# A minibinder against a YlxM family protein

The target is a YlxM family DNA-binding protein from Bacillota. Its site is mostly helical and mixes hydrophobic and polar side chains from two stretches, with a further residue nearer the end of the chain.

Target sequence: MGKFERMALLSDFYGDLLTERQQEVIRFYYEQDLSLGEIAEHLNITRQAVHDILKRAERALEHYEEKLRLLDSFLKEKGASDPQEGR

Starting binder, 93 residues: MSELEENIRIGEEIFEEFLKRGKIDKEAYEKALEILRAEEPDREILRELVEALIEQMDEEEASIALIVVLSRAKGKGFKKYLEKIKDYLEKEQ

Co-folded model of the target and the binder:
């Protein structure tokens, strides 16, 4: 699974645990496929600020997955139902 | 009773069961009820609840509890998540 797809799924599970600004930036970038520059224009902040917010949001999503494993459990459940996977 | 009100009550019953089984303490239980009952739950309280669940429950139990709290406001699909949770809880005996 690529990083882009992983972050979108983690946002589906944990997005409400982010700050409102973090969730907004994650949605623009990973769900709406906006560039950092486009997000910066939308929010009237610098591209560097968007990048910093995005990195903090990504860290928070991974932190929650490390502790809760919702995505990992979801993928194992699908794999367990599919005899071709073996995992 | 509306579907939202029914979902809130089901969530309350699930967290009552967690409390009765000693899976969470009373403070975490009360935070869960506050989140379940609020039209727009405070994100800070939600984060505090999630941290308490991580600290007090094992990984699988905490993830189920989180799904209950986060799913109740969505409406659609809430019953599907609850059925998965009930099946899981029955298997945990």
């Amino acid at each position: 699974m690529g990083k882009f797809e992983r972050m979108a799924l983690l946002s589906d599970f944990y997005g409400d645990l982010l700050t409102e600004r973090q969730q907004e930036v994650i949605r623009f970038y990973y769900e709406q496929d906006l560039s950092l520059g486009e997000i910066a224009e939308h929010l009237n902040i610098t591209r560097q600020a968007v990048h910093d917010i995005l990195k903090r949001a990504e860290r928070a999503l991974e932190h929650y997955e490390e502790k809760l494993r919702l995505l990992d459990s979801f993928l194992k459940e699908k794999g367990a139902s599919d005899p071709q996977e073996g995992r | 009773m509306s579907e939202l009100e029914e979902n809130i009550r089901i969530g309350e019953e699930i967290f009552e069961e967690f409390l009765k089984r000693g899976k969470i303490d009373k403070e975490a239980y009360e935070k869960a009820l506050e989140i379940l009952r609020a039209e727009e739950p405070d994100r800070e309280i939600l984060r505090e609840l999630v941290e308490a669940l991580i600290e007090q429950m094992d990984e699988e139990e905490a993830s189920i509890a989180l799904i209950v709290v986060l799913s109740r406001a969505k409406g659609k699909g809430f019953k599907k998540y609850l059925e998965k949770i009930k099946d899981y809880l029955e298997k945990e005996q």

On the target, those stretches run from D12 to Q23 and from H63 to L70, and the further residue is E77. All structures and binding outcomes here are computed predictions, not laboratory measurements. Each mutant is made from the parent, the best design so far, and compared with it. Swaps are always in the binder, and target residues are marked as such.

## Helices 3 and 4 along the site

What happens with L to R at position 46, E to D at 59 and L to S at 70?

Prediction: The mutant scores far below the parent. Binder L46 normally rests against target D16 and L17, and binder E59 forms a salt bridge with target R69. Adding charge beside a leucine or shortening the acid could hurt, as could the polar serine, but the mutant cannot be placed reliably and no swap is isolated.

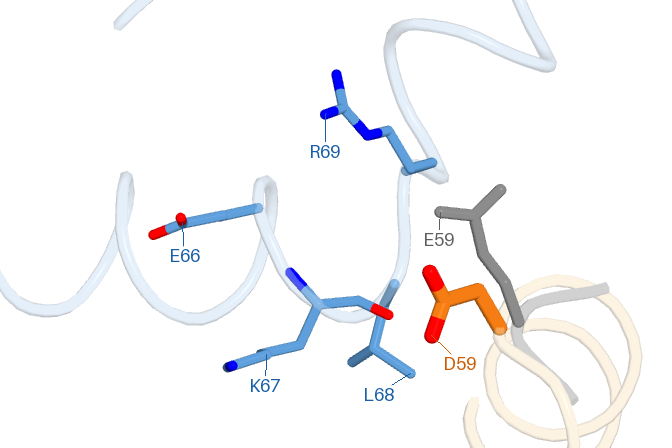
E to D at position 59, laid onto the parent's pose, with the old side chain gray, the new one orange and target E66 to R69 blue. The close-ups each come from a single predicted structure, whose polar contacts are dashed; the text goes by what most predictions agree on, which may be fewer bonds.

What does A to L at position 62 do?

Prediction: The swap is deleterious. The alanine only grazes target L68, and with leucine the model finds no dependable binding arrangement. There may be little room here.

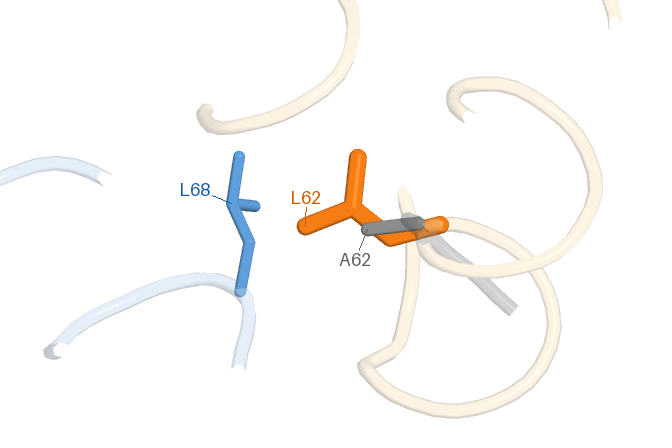
A to L at position 62, beside target L68.

How does R to L at position 43 fare?

Prediction: It scores below the parent. The arginine hydrogen-bonds to target Q23 and the backbone of target D16 and L18. A leucine side chain cannot make these bonds, which may be why the binder's placement becomes uncertain.

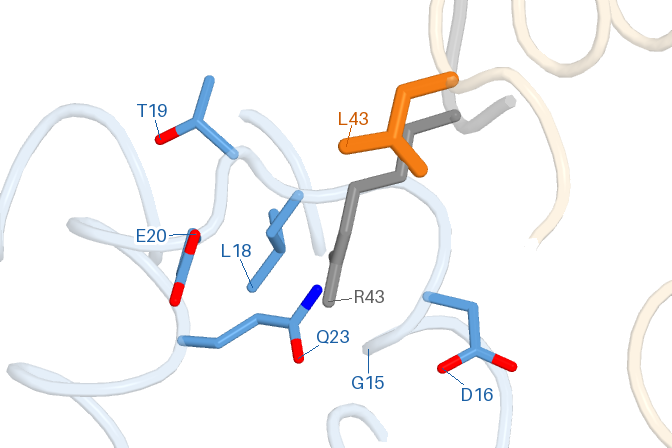
R to L at position 43, near target D16, L18, E20 and Q23.

What about R to P at position 47 with E to R at 59?

Prediction: The pair is strongly deleterious, and no convincing complex emerges. Proline cannot replace the arginine's hydrogen bond to the backbone of target L17 and may distort helix 3. Arginine at 59 would meet a like charge in target R69. Either could be responsible.

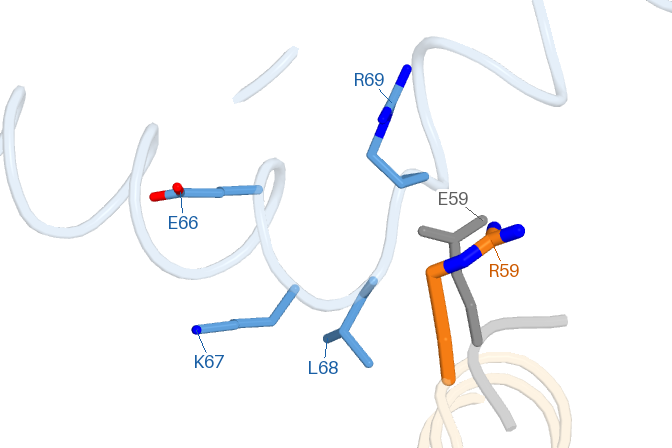
E to R at position 59, near target E66 to R69.

What follows from I to W at position 54 with A to L at 62?

Prediction: This mutant falls far below the parent. Binder I54 fits against target K67 and L68, and binder A62 lies near the same leucine. Enlarging both may crowd that patch, though the new pose is too uncertain to tell.

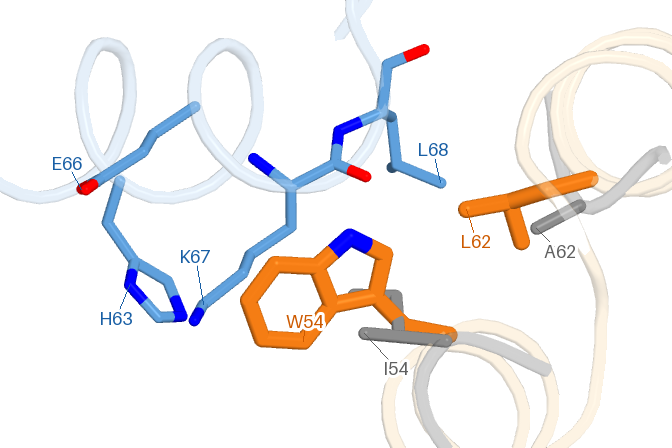
I to W at position 54 and A to L at 62, laid onto the parent's pose near target K67 and L68.

## Around target Y14 and L68

How do I to F at position 54 and L to Y at 66 compare with the parent?

Prediction: Together they are neutral, so the parent stays. Phenylalanine adds target Y64 to the isoleucine's contacts. Tyrosine keeps target Y14, reaches target L17, L68 and L70, and hydrogen-bonds to the backbone of target F13. Binder E59 and S63 lose some packing, perhaps offsetting these gains.

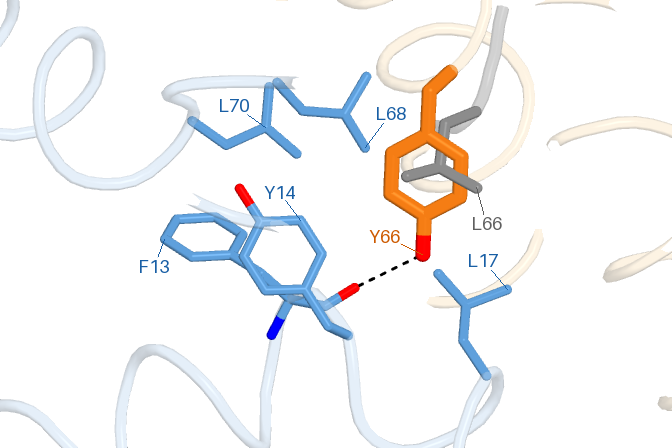
L to Y at position 66, among target F13, Y14, L17, L68 and L70.

What is the effect of L to A at position 66 with L to F at 70?

Prediction: The pair is strongly beneficial, and this mutant becomes the parent. Position 66 trades target Y14 for target L68. Position 70, previously at the fringe of the interface, now lies against target Y14, L17 and L70. Binder R43, R47 and I54 also gain contacts. The smaller alanine may let the helices settle more closely, but neither swap is tested alone.

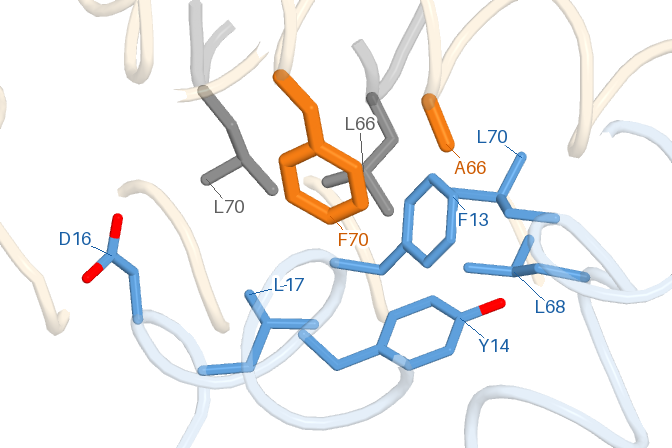
L to F at position 70 and L to A at 66, near target Y14, L17, L68 and L70.

What comes of A to M at position 62, Y to D at 88 and L to R at 89?

Prediction: The combination is deleterious. Methionine only brushes target K67 and L68, the binder shifts, and binder S63 and A66 lose their hold on target L68. Bulk at 62 may again be the trouble. Positions 88 and 89 make no lasting target contact, but charges there could disturb the binder's fold.

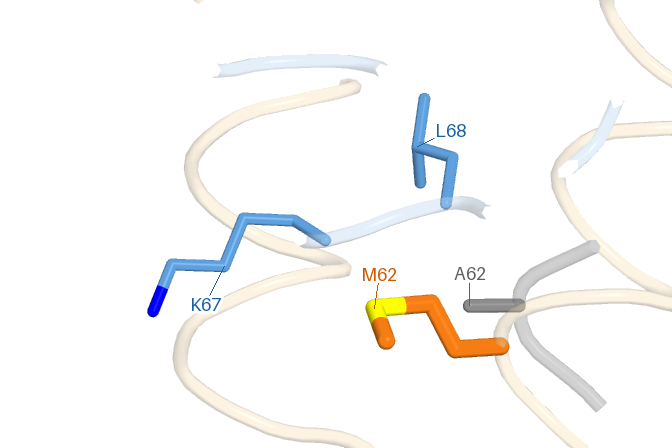
A to M at position 62, beside target K67 and L68.

## Around target D16 and L17

What happens with E to D at position 3, R to A at 43 and R to H at 47?

Prediction: The mutant scores far below the parent. The arginines' hydrogen bonds to the backbone of target G15 to L18 disappear, as does the bond to target Q23. Histidine bonds to target Y64 instead, and the binder moves. Since position 3 does not engage the target, losing the arginines is the likelier cause.

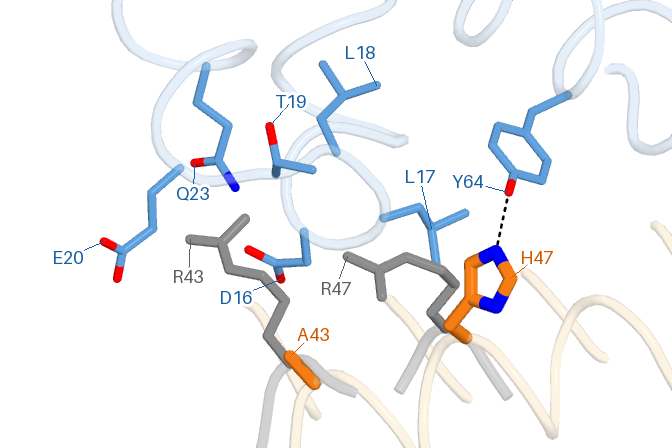
R to A at position 43 and R to H at 47, near target D16 to E20, Q23 and Y64.

How do I to E at position 10, F to L at 70 and A to V at 73 fare?

Prediction: They are beneficial, and all three carry forward. Leucine at 70 keeps only target L17 among the ring's partners, while valine makes a new contact with target D16. Binder E51 gains a hydrogen bond to target H63, and position 10 stays out of the interface. Valine's added reach may help, but the credit cannot be divided.

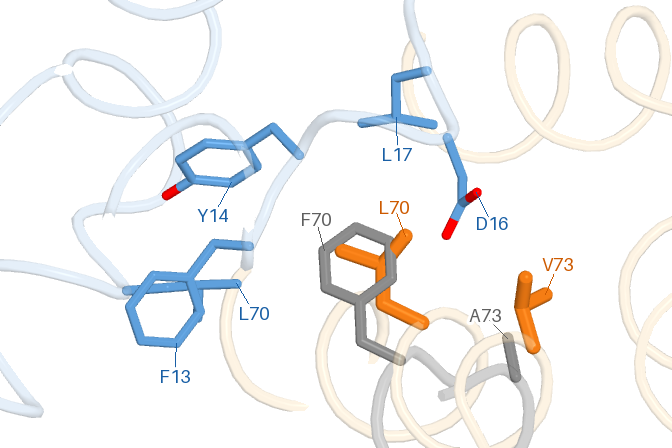
F to L at position 70 and A to V at 73, near target Y14, D16, L17 and L70.

What about R to K at position 43, E to Q at 59 and K to A at 74?

Prediction: The set is neutral and is not kept. Lysine at 43 gives up the arginine's hydrogen bonds but forms a salt bridge with target D16, perhaps replacing the one lost with binder K74. Glutamine stays against target R69 and also meets target L68.

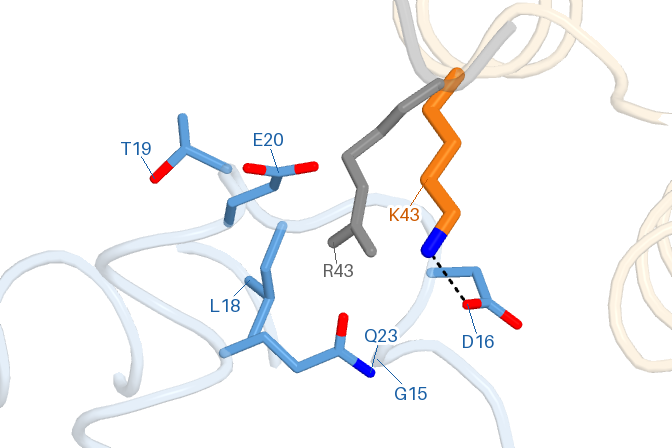
R to K at position 43, near target D16, L18, E20 and Q23.

What does V to L at position 50 do?

Prediction: Leucine scores below the parent. Valine sits against both target L17 and Y64, whereas leucine keeps only the first. The shorter, beta-branched side chain seems to fit this space better.

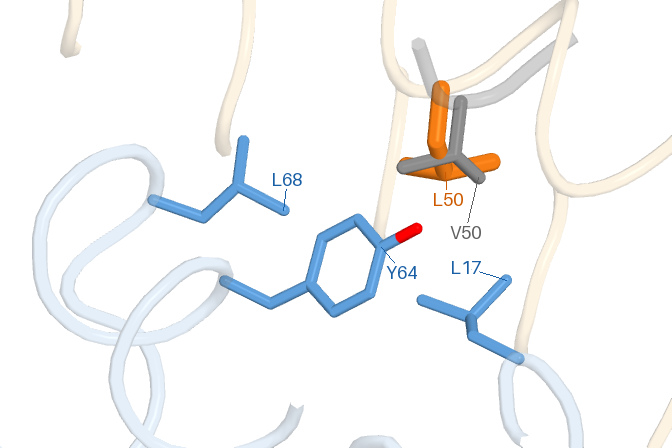
V to L at position 50, among target L17, Y64 and L68.

## Along target H63 to L70

What follows from I to V at position 54 with L to F at 70?

Prediction: The pair is strongly deleterious. Valine still meets target K67 and L68, and phenylalanine regains target Y14 and L70, but binder V73 loses target D16. These contacts hardly explain so large a drop. Phenylalanine belonged to an earlier beneficial pair, so either its value depends on its neighbours or valine is too small at 54.

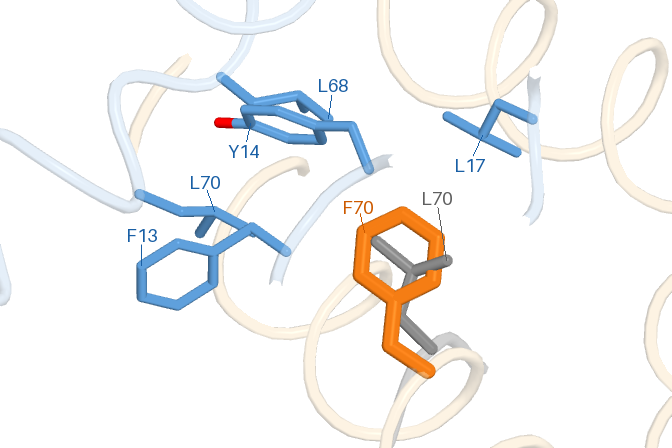
L to F at position 70, near target Y14, L17 and L70.

How does I to W at position 54 fare alone?

Prediction: It scores far below the parent. Isoleucine nestles against target K67 and L68, but the tryptophan mutant has no trustworthy placement. Since phenylalanine was tolerated in an earlier pair, the larger double ring may exceed the available room.

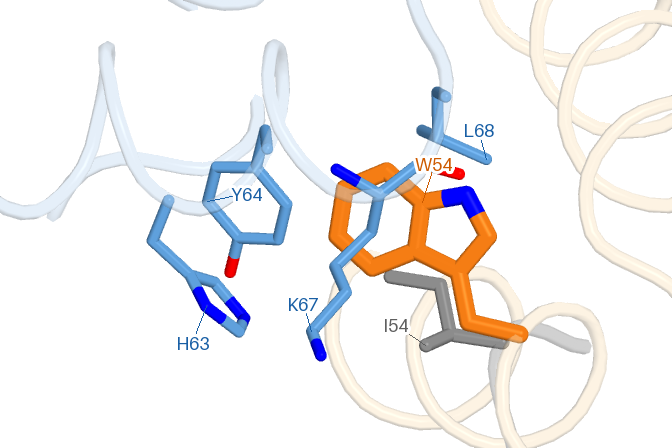
I to W at position 54, laid onto the parent's pose near target H63, Y64, K67 and L68.

What is the effect of E to H at position 51?

Prediction: The swap is neutral, and glutamate stays. Histidine keeps the hydrogen bond to target Y64 and leans against that residue, possibly making up for the lost bond to target H63.

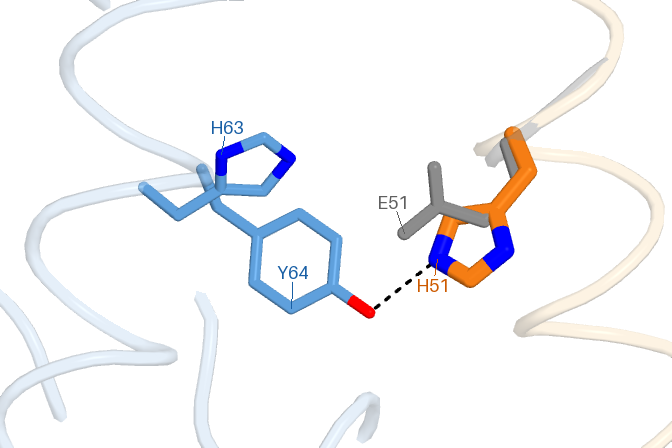
E to H at position 51, beside target H63 and Y64.

## Helices 4 and 5

What comes of L to Y at position 70 with K to Q at 84?

Prediction: Together they are strongly deleterious. Position 70 leaves target L17 for target F13 and L70, while binder L46 and V73 both lose target D16. At 84, the salt bridge to target E77 becomes a hydrogen bond. The rearrangement suggests that tyrosine fits poorly, though its effect is not isolated.

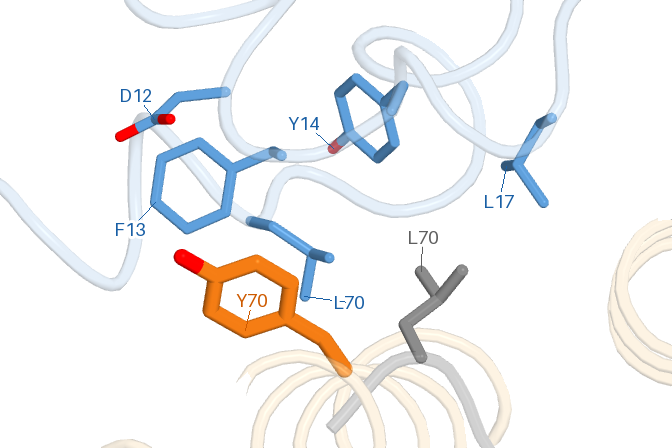
L to Y at position 70, near target F13, Y14, L17 and L70.

What does K to E at position 84 do?

Prediction: It scores about level with the parent, which is retained. Reversing the charge removes the salt bridge with target E77 and leaves only a glancing contact, so that bridge appears to contribute little.

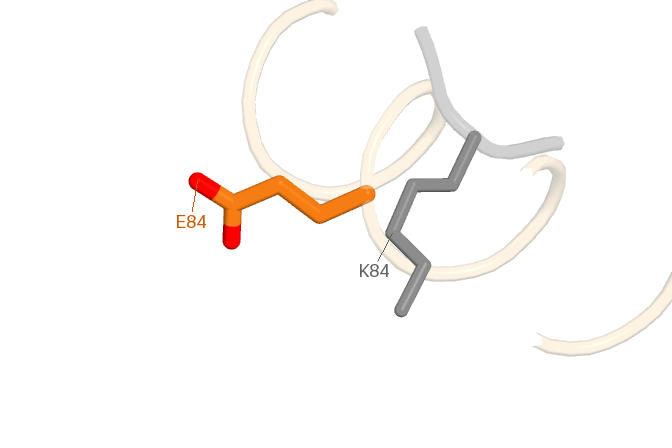
K to E at position 84, with the parent laid onto the mutant's pose.

What happens with I to V at position 54, A to G at 66 and F to Y at 78?

Prediction: The mutant lands far below the parent. Glycine loses the alanine's contact with target L68 and may loosen helix 4. Valine keeps target K67 and L68, and neither ring at 78 engages the target steadily. Both mutants with valine at 54 fare badly, which casts suspicion on it without proving the case.

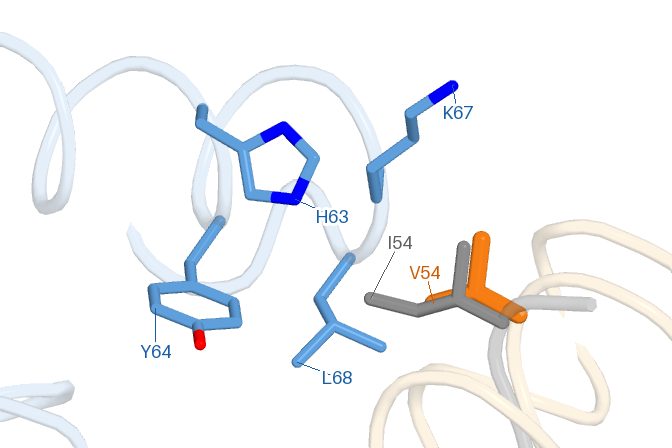
I to V at position 54, near target H63, Y64, K67 and L68.

How does I to L at position 64 fare?

Prediction: The swap is beneficial and is kept. Neither side chain makes a lasting target contact, although binder I67 now reaches target F13. The effect is probably indirect, perhaps through the seating of helix 4 within the binder.

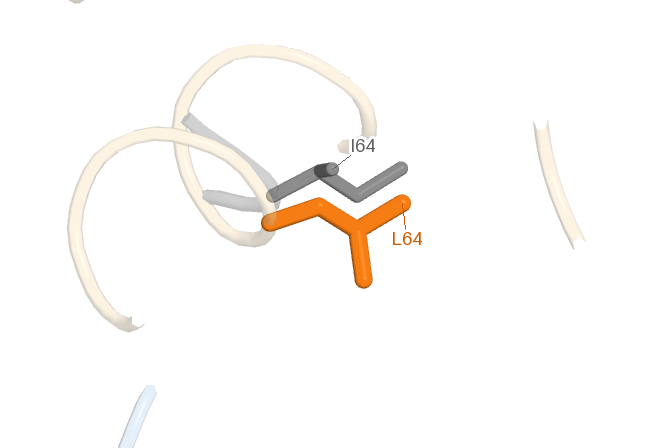
I to L at position 64, with no target residue close enough to draw.

## The whole interface

That mutant is the best design overall and is predicted to score far above the start. It carries I to E at position 10, I to L at 64, L to A at 66 and A to V at 73, with position 70 back at leucine.

Final sequence: MSELEENIREGEEIFEEFLKRGKIDKEAYEKALEILRAEEPDREILRELVEALIEQMDEEEASLAAIVVLSRVKGKGFKKYLEKIKDYLEKEQ

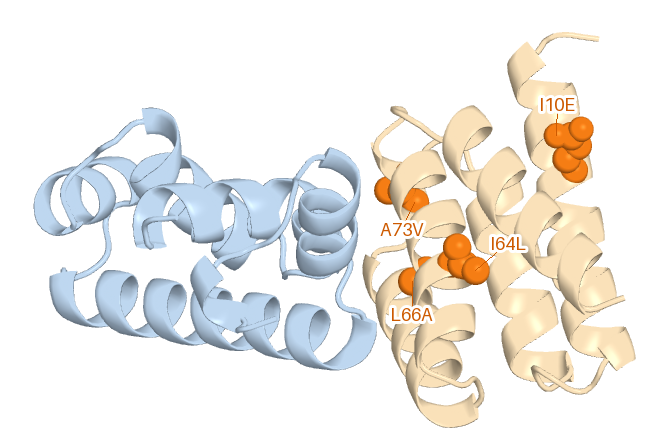
The final complex, with the target pale blue, the binder pale orange and side chains that differ from the start as orange spheres.

The predictions favor a closely fitted hydrophobic face on helices 3 and 4. Binder L46, V50 and L70 cover target L17, binder I54 and A66 meet target L68, binder I67 lies against target F13 and L70, and binder V73 reaches target D16. Modest size suits this face: valine at 50, isoleucine at 54, and alanine at 62 and probably 66, with leucine at 64 in support.

At the polar edge, the predictions favor long hydrogen-bond donors at 43 and 47 that reach the backbone of target L17 and L18. Arginine serves at both, though lysine at 43 is tolerated in one combination. Positions 51 and 84 appear more forgiving.

The swaps most clearly disfavored are leucine at 43, 50 or 62 and tryptophan at 54. Evidence from combined swaps also argues, less firmly, against removing both arginines, arginine at 46 or 59, valine at 54, tyrosine at 70, and proline or glycine within the contact helices.